# Tuning a minibinder against a dienelactone hydrolase family protein

The surface this binder covered had two neighbouring parts. One was a helical stretch carrying histidine, tyrosine and positively charged side chains. The other was a group of loops and short helical segments in which glutamates and arginines lay among aromatic rings. Both belonged to a dienelactone hydrolase family protein from *Polycladospora coralii*.

Target sequence: MSAKAMVILMHEIYGVNDHMHHMQKQLIADGYDTLCLDLYDGKQFELHEGHRAYSYFKQEVGFTKASDHLIHKMKELRGQYPFLFVIGFSVGATSAWLSCTASELCDGVVCYYGSRIRDYTDQTPKCPTLLIFAEHEVHFDVGALMGVLSHHPQTVLKRFYGAHGFSNPYAKAYNEEAAKQAYTQSLWFLEQVKNKKENKLLRECN

Starting minibinder, 72 residues: MKIKEKMEELFNQQKDNEEFWDAFDKLFEERGLTESDIENANGNPEQDKEYEEKLQKMYEELKAAGFVKDEK

Computed backbone of the complex, before any changes:
């Protein structure tokens, strides 16, 4: 009998869109409950509106509010699920990083190309964390960032061929093979955390 | 005034003008700019300078196309 698990999705700069719905379908098919935390109260940007979308994120939301919103949602859900996970993309990944360095409310976090995590490398995640990076980012050295982050005891780091946004099937950056590999790694990571926690609980009951 | 501030003023002036956004997005793509540039500028001073130079040229093109309002 599988233990019930929830995955909270943290959206990119565009709001809750077809990419997020695609991720939800995949997770549901793999046996997870899921919701996407809507940081924009129903507002959505088209993929070609990236500048407008990012300006809105910085002005109306920001990483602090995004992290606080996620923490509040996790508090609501913690008692309902023996396993609570977060998967975040882009700004959502950095927001997820910040929430798991600030709290012990989730069992694992997956961060897809959370490029602004580079501004918060001195903070330590309080749960197992999978960090997924694109092969190349123009404004910083991904390999160097991964080197710094590898010193955190609970981090797993992966790098996939492609550009920032490679997992979004609707974006020009989409790379199908990289997206499949990253999702497979994400699923494996979530299952590993579930299995470890279940084995620990069984031992403690004896 | 720095180009970032000029662009923010222009975005505000034109926020509901889809012709402007179509023109801006086309220029953004033509210059090889991506979501990575949007999110990650200010991380590498040399690359940030190159990005700002591209934005300045785009601003001048948008101005020449009539999208910058005249102010007295």
């Amino acid at each position: 009998m599988s233990a019930k698990a929830m995955v909270i999705l943290m959206h990119e700069i565009y709001g809750v869109n077809d990419h997020m719905h695609h991720m939800q379908k995949q997770l549901i098919a793999d046996g997870y409950d899921t919701l996407c935390l809507d940081l924009y109260d129903g507002k959505q940007f088209e993929l070609h509106e990236g500048h407008r979308a990012y300006s809105y994120f910085k002005q109306e939301v920001g990483f602090t509010k995004a992290s606080d919103h996620l923490i509040h949602k996790m508090k609501e859900l913690r008692g309902q699920y023996p396993f609570l996970f977060v998967i975040g993309f882009s700004v959502g990944a950095t927001s997820a990083w910040l929430s798991c360095t600030a709290s012990e409310l989730c069992d694992g976090v997956v961060c897809y190309y959370g490029s602004r995590i580079r501004d918060y490398t001195d903070q330590t995640p309080k749960c197992p964390t999978l960090l997924i990076f694109a092969e190349h980012e123009v404004h910083f050295d991904v390999g160097a960032l991964m080197g710094v982050l590898s010193h955190h005891p609970q981090t797993v780091l992966k790098r996939f061929y492609g550009a920032h946004g490679f997992s979004n099937p609707y974006a020009k950056a989409y790379n199908e093979e990289a997206a499949k590999q990253a999702y497979t790694q994400s699923l494996w990571f979530l299952e590993q955390v579930k299995n470890k926690k279940e084995n620990k609980l069984l031992r403690e009951c004896n | 005034m720095k180009i970032k501030e000029k662009m923010e003023e222009l975005f505000n002036q034109q926020k509901d003008n889809e012709e402007f956004w179509d023109a801006f997005d086309k220029l953004f793509e033509e210059r090889g700019l991506t979501e990575s540039d949007i999110e990650n500028a200010n991380g590498n001073p040399e690359q940030d300078k190159e990005y700002e130079e591209k934005l300045q040229k785009m601003y001048e093109e948008l101005k020449a196309a009539g999208f910058v309002k005249d102010e007295k």

All structures and outcomes here came from computation, and none was measured in an experiment.

The binder's first two helices rested against target His51 and Arg52, while its third reached toward target Tyr14, Arg116, His139 and His164. A script chose the mutations, each time applying them to the best design so far, the incumbent. Mutated residues always belong to the binder, and the partners they touch belong to the target.

## 1. F24S+E35Q

Phe24 in helix 2 leaned on His51. Glu35 in helix 3 hydrogen-bonded to Tyr14 and touched His164, but sat near the similarly charged Glu12. Predicted affinity following F24S+E35Q turned out higher, and this design became the incumbent.

Gln35 still lay against both rings and now hydrogen-bonded to Glu12, while Ser24 only grazed His51. Replacing an acid with an amide plausibly turned repulsion into attraction, though neither mutation was tested alone.

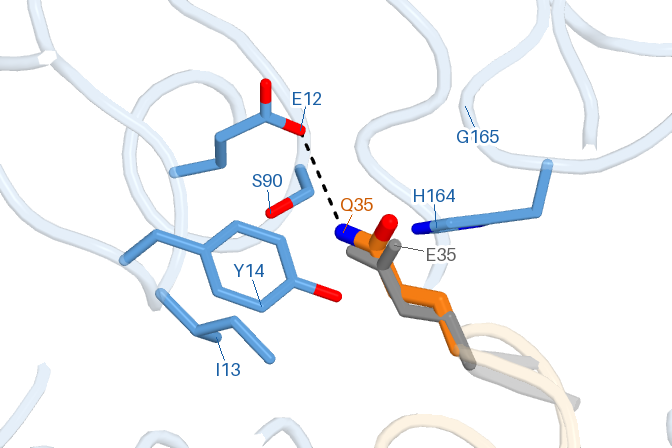
E35Q near target Glu12, Tyr14 and His164, with the old side chain gray, the new one orange and target residues blue. These views use one predicted model apiece and draw its polar contacts as dashes; the text follows the consensus of the predictions, so the two can differ.

## 2. N17D+N42L

Of these two loop residues, Asn17 had no steady partner, while Asn42 hydrogen-bonded to Arg118 and the backbone of His139. The variant's predicted engagement with the target faded sharply, and it was discarded.

The binder could no longer be placed with confidence. Leucine's side chain cannot form hydrogen bonds, which makes N42L the likelier culprit, but N17D may have contributed.

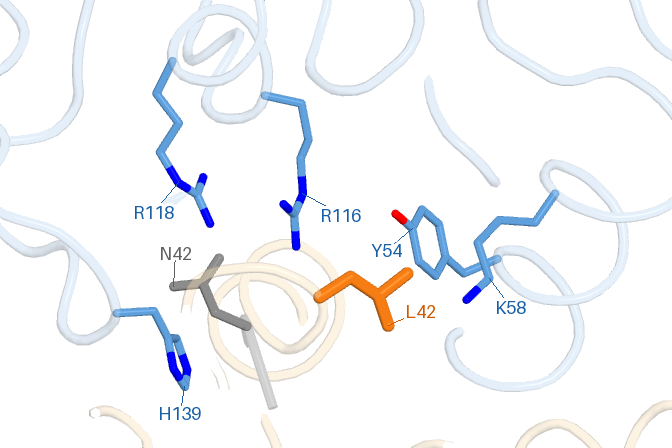
N42L, laid onto the earlier design's pose, near target Arg116, Arg118 and His139.

## 3. E8K+S36K

Glu8 in helix 1 formed a salt bridge with Lys58. Ser36 in helix 3 hydrogen-bonded to Glu137 and touched His164. Following E8K+S36K, the modelled complex showed severely impaired binding, so the incumbent stayed.

No reliable binding arrangement emerged. Lys8 may have repelled target Lys58, and Lys36 may have been too bulky for its site.

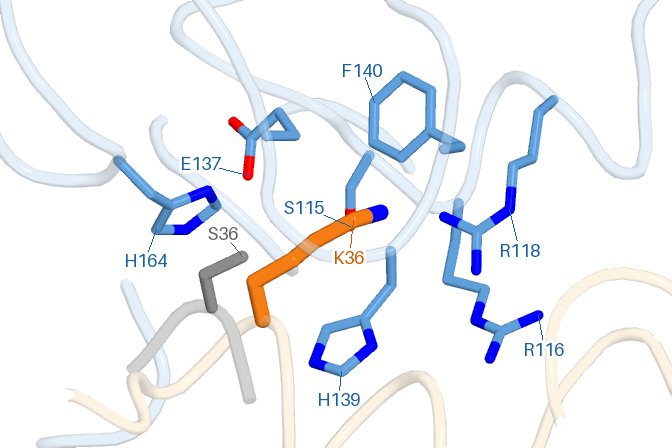
S36K with target Glu137, His139 and His164.

## 4. A41P

Ala41, in the loop after helix 3, hydrogen-bonded through its backbone to Arg116. For the A41P variant, the computed strength of binding shrank greatly, and the mutation was dropped.

Pro41 hardly reached Arg116. Binder Asn40 lost hydrogen bonds to Glu137 and Arg118, binder Ser36 left His164, and binder Asn44 moved onto His139. Proline's rigid ring probably reshaped the loop and disturbed its neighbours.

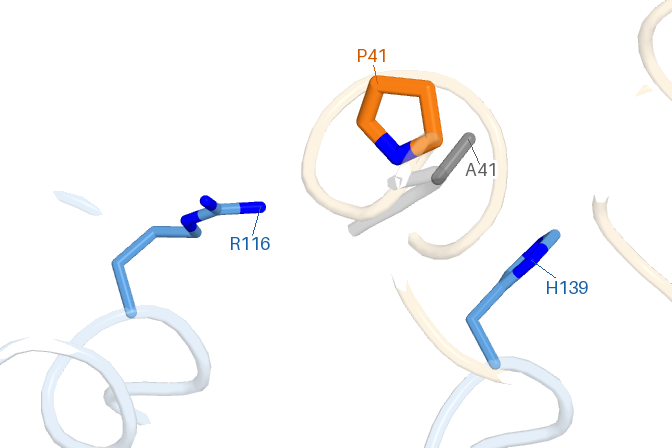
A41P beside target Arg116 and His139.

## 5. D25T

Asp25 in helix 2 pressed against Glu49, acid against acid. Owing to D25T, the complex was predicted to strengthen greatly, giving a new incumbent.

Thr25 settled against His48, and binder Ser24 gained a hydrogen bond to His51. Relieving the repulsion apparently outweighed a lost salt bridge between binder Glu29 and target Lys172.

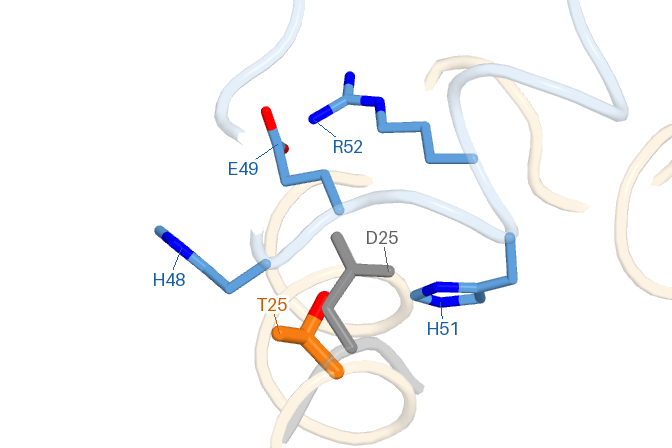
D25T among target His48, Glu49, His51 and Arg52.

## 6. E18K+D37S

Glu18 in helix 2 formed a salt bridge with Arg52, and Asp37 in helix 3 hydrogen-bonded to His139. Expected affinity following E18K+D37S turned out far lower, and neither mutation was kept.

Lys18 found no lasting partner, and Ser37 merely brushed Val138 and His139. Each mutation removed a well-matched polar interaction, so either could explain the drop.

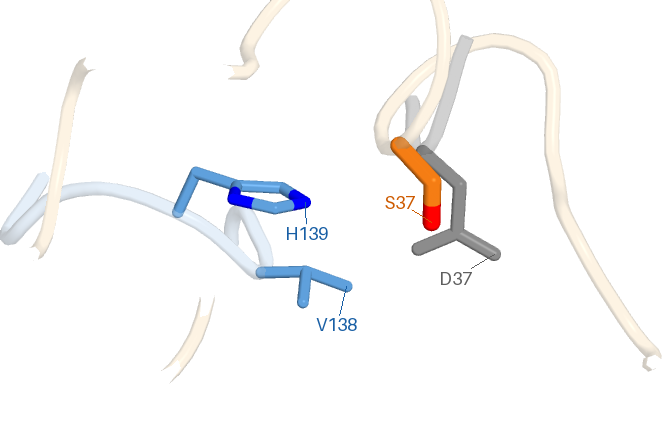
D37S next to target Val138 and His139.

## 7. S24D+Q47K

Ser24 hydrogen-bonded to His51, while loop residue Gln47 skimmed Val138, His139 and Phe140. The variant's modelled engagement faded markedly, leaving the incumbent in place.

Asp24 kept the hydrogen bond and Lys47 rested on Val138, so their contacts do not explain the loss. One possibility is that aspartate paid a price for shedding water at the interface.

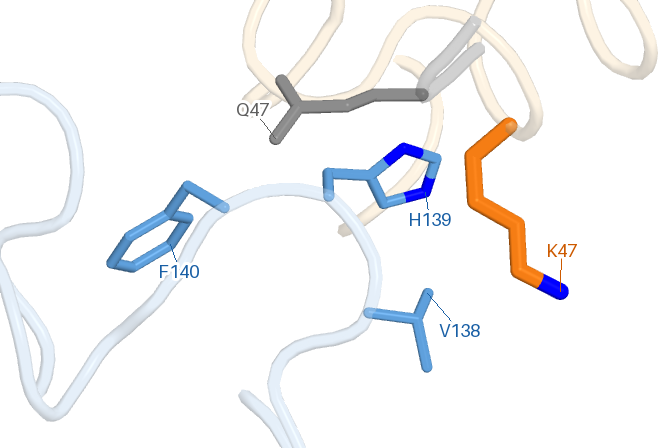
Q47K alongside target Val138, His139 and Phe140.

## 8. N12V+Q35E

Asn12 in helix 1 touched Gln59, and Gln35 lay against Tyr14 and His164. Following N12V+Q35E, the complex showed essentially unchanged predicted binding, and the incumbent was retained.

Val12 still touched Gln59. Glu35 again faced the negative Glu12, but recovered its hydrogen bond to Tyr14 and added contact with Ile13. These effects may have cancelled, or valine may have masked a cost.

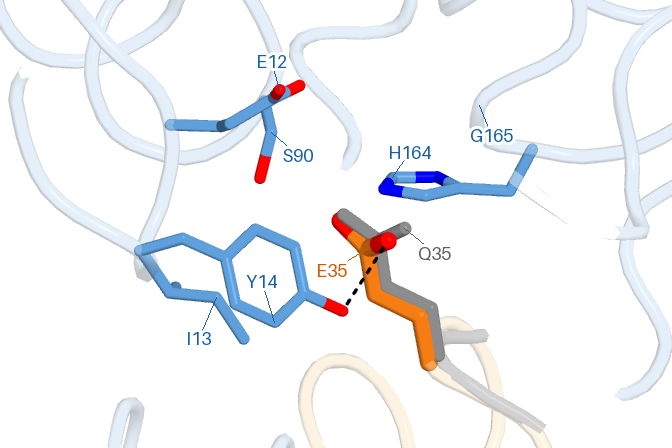
Q35E with target Glu12, Ile13, Tyr14 and His164.

## 9. Q35M+N40H

Gln35 contacted Tyr14 and His164. Further along helix 3, Asn40 hydrogen-bonded to Ser115, Arg116, Arg118 and Glu137. For this variant, the computed strength of binding shrank drastically, and it was set aside.

Met35 lay against Ile13, Gly50 and Tyr54, while His40 held no stable contact. Histidine's ring probably could not fit the network built around a compact amide, although methionine may share the blame.

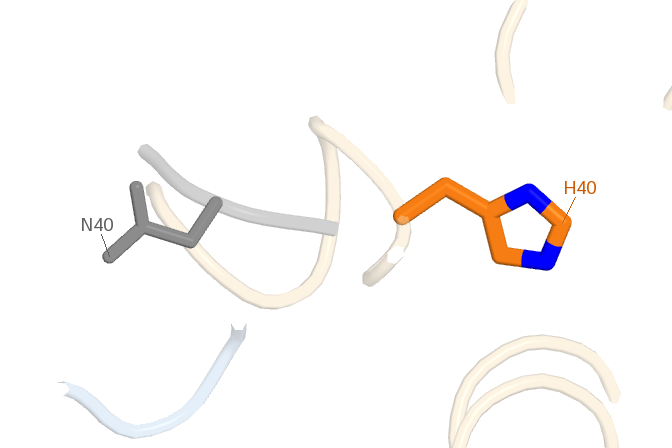
N40H, with the old binder laid onto the new pose and no target residue close enough to draw.

## 10. L33I+A65K

Neither Leu33, in the loop before helix 3, nor Ala65, in helix 4, made steady contact with the target. With L33I+A65K, the modelled complex strengthened, and both mutations were carried forward.

The new residues also lacked steady partners, though binder Asp48 now nestled against His139. The contacts offer little explanation, and an indirect effect on the binder's shape is possible.

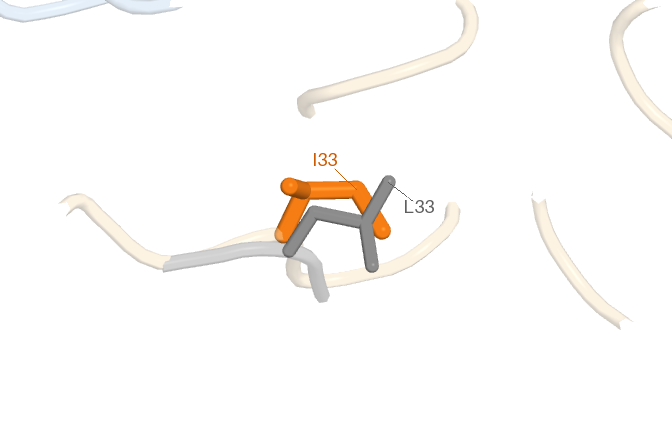
L33I, with no target residue near enough to be shown.

## 11. A41P+E71N

Ala41 made its backbone hydrogen bond to Arg116, while Glu71, in the tail, had no regular partner. Predicted affinity following A41P+E71N turned out lower, so the incumbent stood.

Asn71 remained free, and Pro41 made backbone hydrogen bonds to Arg116 and Arg118. However, binder Ser36 again left His164, and binder Gln35 lost its bond to Glu12. This suggests that proline's cost lay in shifting nearby residues.

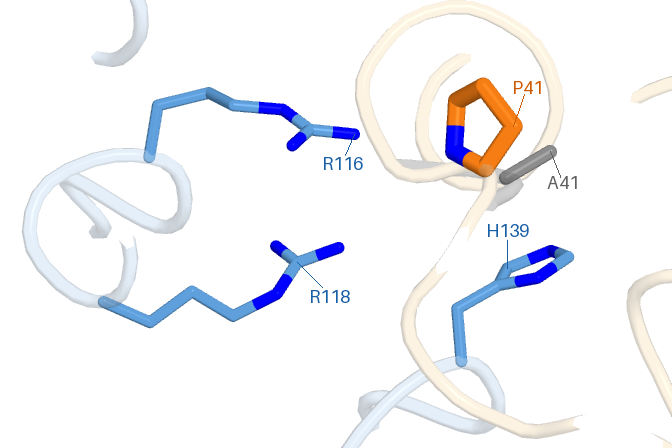
A41P near target Arg116, Arg118 and His139.

## 12. T25E+Q35E

Thr25 rested on His48, and Gln35 hydrogen-bonded to Glu12 while touching Tyr14 and His164. The variant's predicted engagement faded steeply, and it was rejected.

Glu25 hydrogen-bonded to the backbone of His51 and Arg52 but lay against Glu49. Glu35 kept only Tyr14, and binder Asn40 lost its bond to Glu137. Because Q35E was tolerated in design 8, returning an acid to position 25 is the stronger suspect.

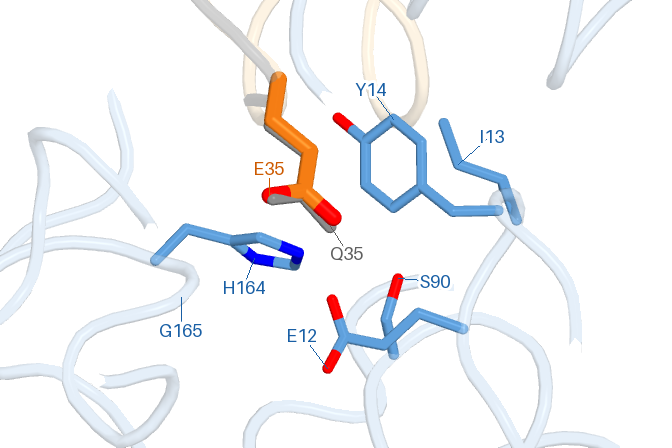
Q35E amid target Glu12, Tyr14 and His164.

## 13. S36G

Ser36 hydrogen-bonded to Glu137 and sat against His164. Following S36G, the modelled complex showed about the same binding, and serine was kept.

Gly36 only brushed His139 and His164, while binder Tyr51 gained contact with His139. The serine's hydrogen bond therefore seemed dispensable, and small size may matter more here.

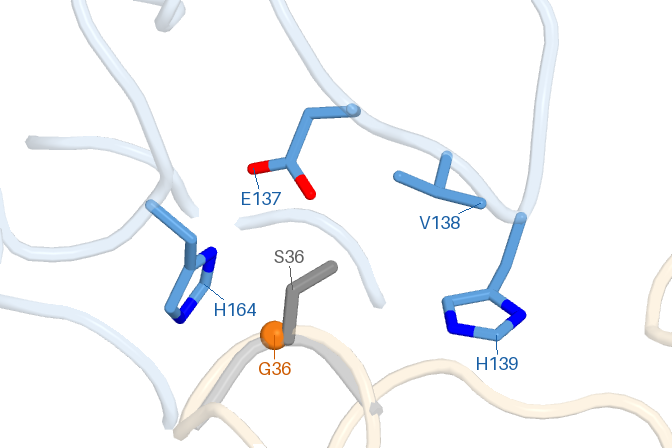
S36G beside target Glu137, His139 and His164.

## 14. N12V+A41P

Asn12 touched Gln59, and the Ala41 backbone bonded to Arg116. For the N12V+A41P variant, the expected strength of binding shrank, and the incumbent remained.

Both contacts survived, but binder Gln35 and Ser36 suffered the same losses as in design 11, and binder Asn44 again moved onto His139. The recurring pattern points toward proline rearranging the loop.

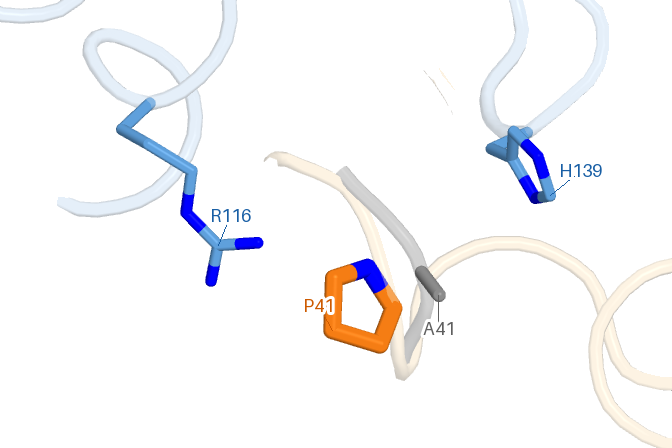
A41P with target Arg116 and His139.

## 15. E8L+W21F

Glu8 paired with Lys58, and Trp21 in helix 2 covered His51 and Arg52. Owing to E8L+W21F, the complex was predicted to weaken greatly, and the pair was discarded.

Leu8 lost the salt bridge and scarcely reached Gln59, while the smaller Phe21 retained only Arg52. Either loss could have mattered.

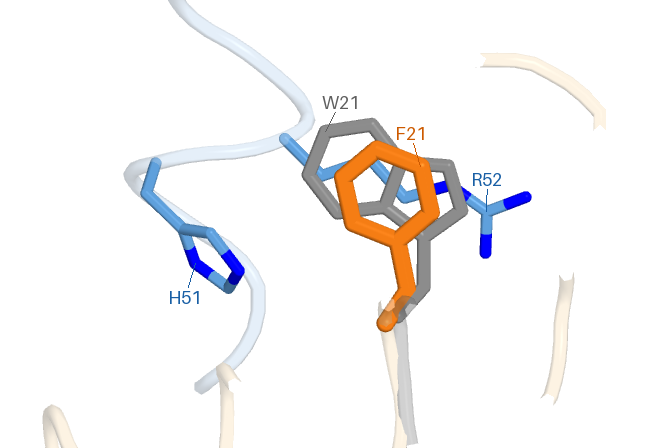
W21F against target His51 and Arg52.

## What this target wants

The best design was design 10, which combined F24S+D25T+L33I+E35Q+A65K. Its interface was modelled with confidence, and its predicted binding was far better than that of the starting design.

Final sequence: MKIKEKMEELFNQQKDNEEFWDASTKLFEERGITQSDIENANGNPEQDKEYEEKLQKMYEELKAKGFVKDEK

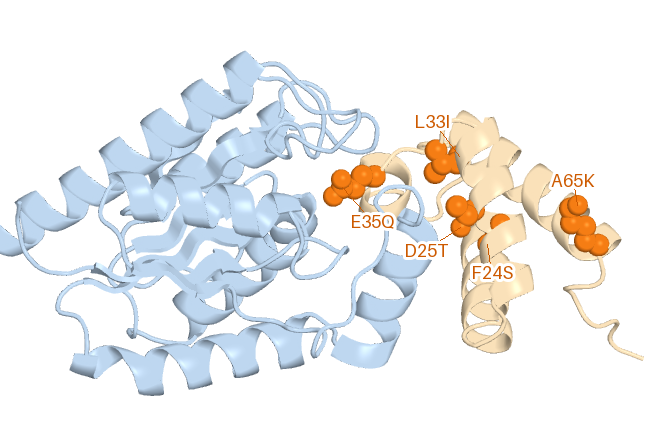
The final complex, with the target pale blue, the binder pale orange and side chains that differ from the start as orange spheres.

Along the target's helical stretch, the predictions favored designs that kept binder Glu8 and Glu18 opposite Lys58 and Arg52, with a large aromatic at position 21 spanning His51 and Arg52. They also favored small, neutral, polar side chains at binder positions 24 and 25. The clearest single lesson was to avoid an acid beside target Glu49.

In and after helix 3, the predictions favored retaining the hydrogen bonds of binder Asp37, Asn40 and Asn42, though each was changed only alongside another residue. Glutamine suited position 35, with glutamate tolerated in one pairing, and serine or glycine suited position 36. Binder Ile38 and Glu39 made extensive contacts but were never varied. At position 41, the predictions favored keeping alanine and avoiding proline.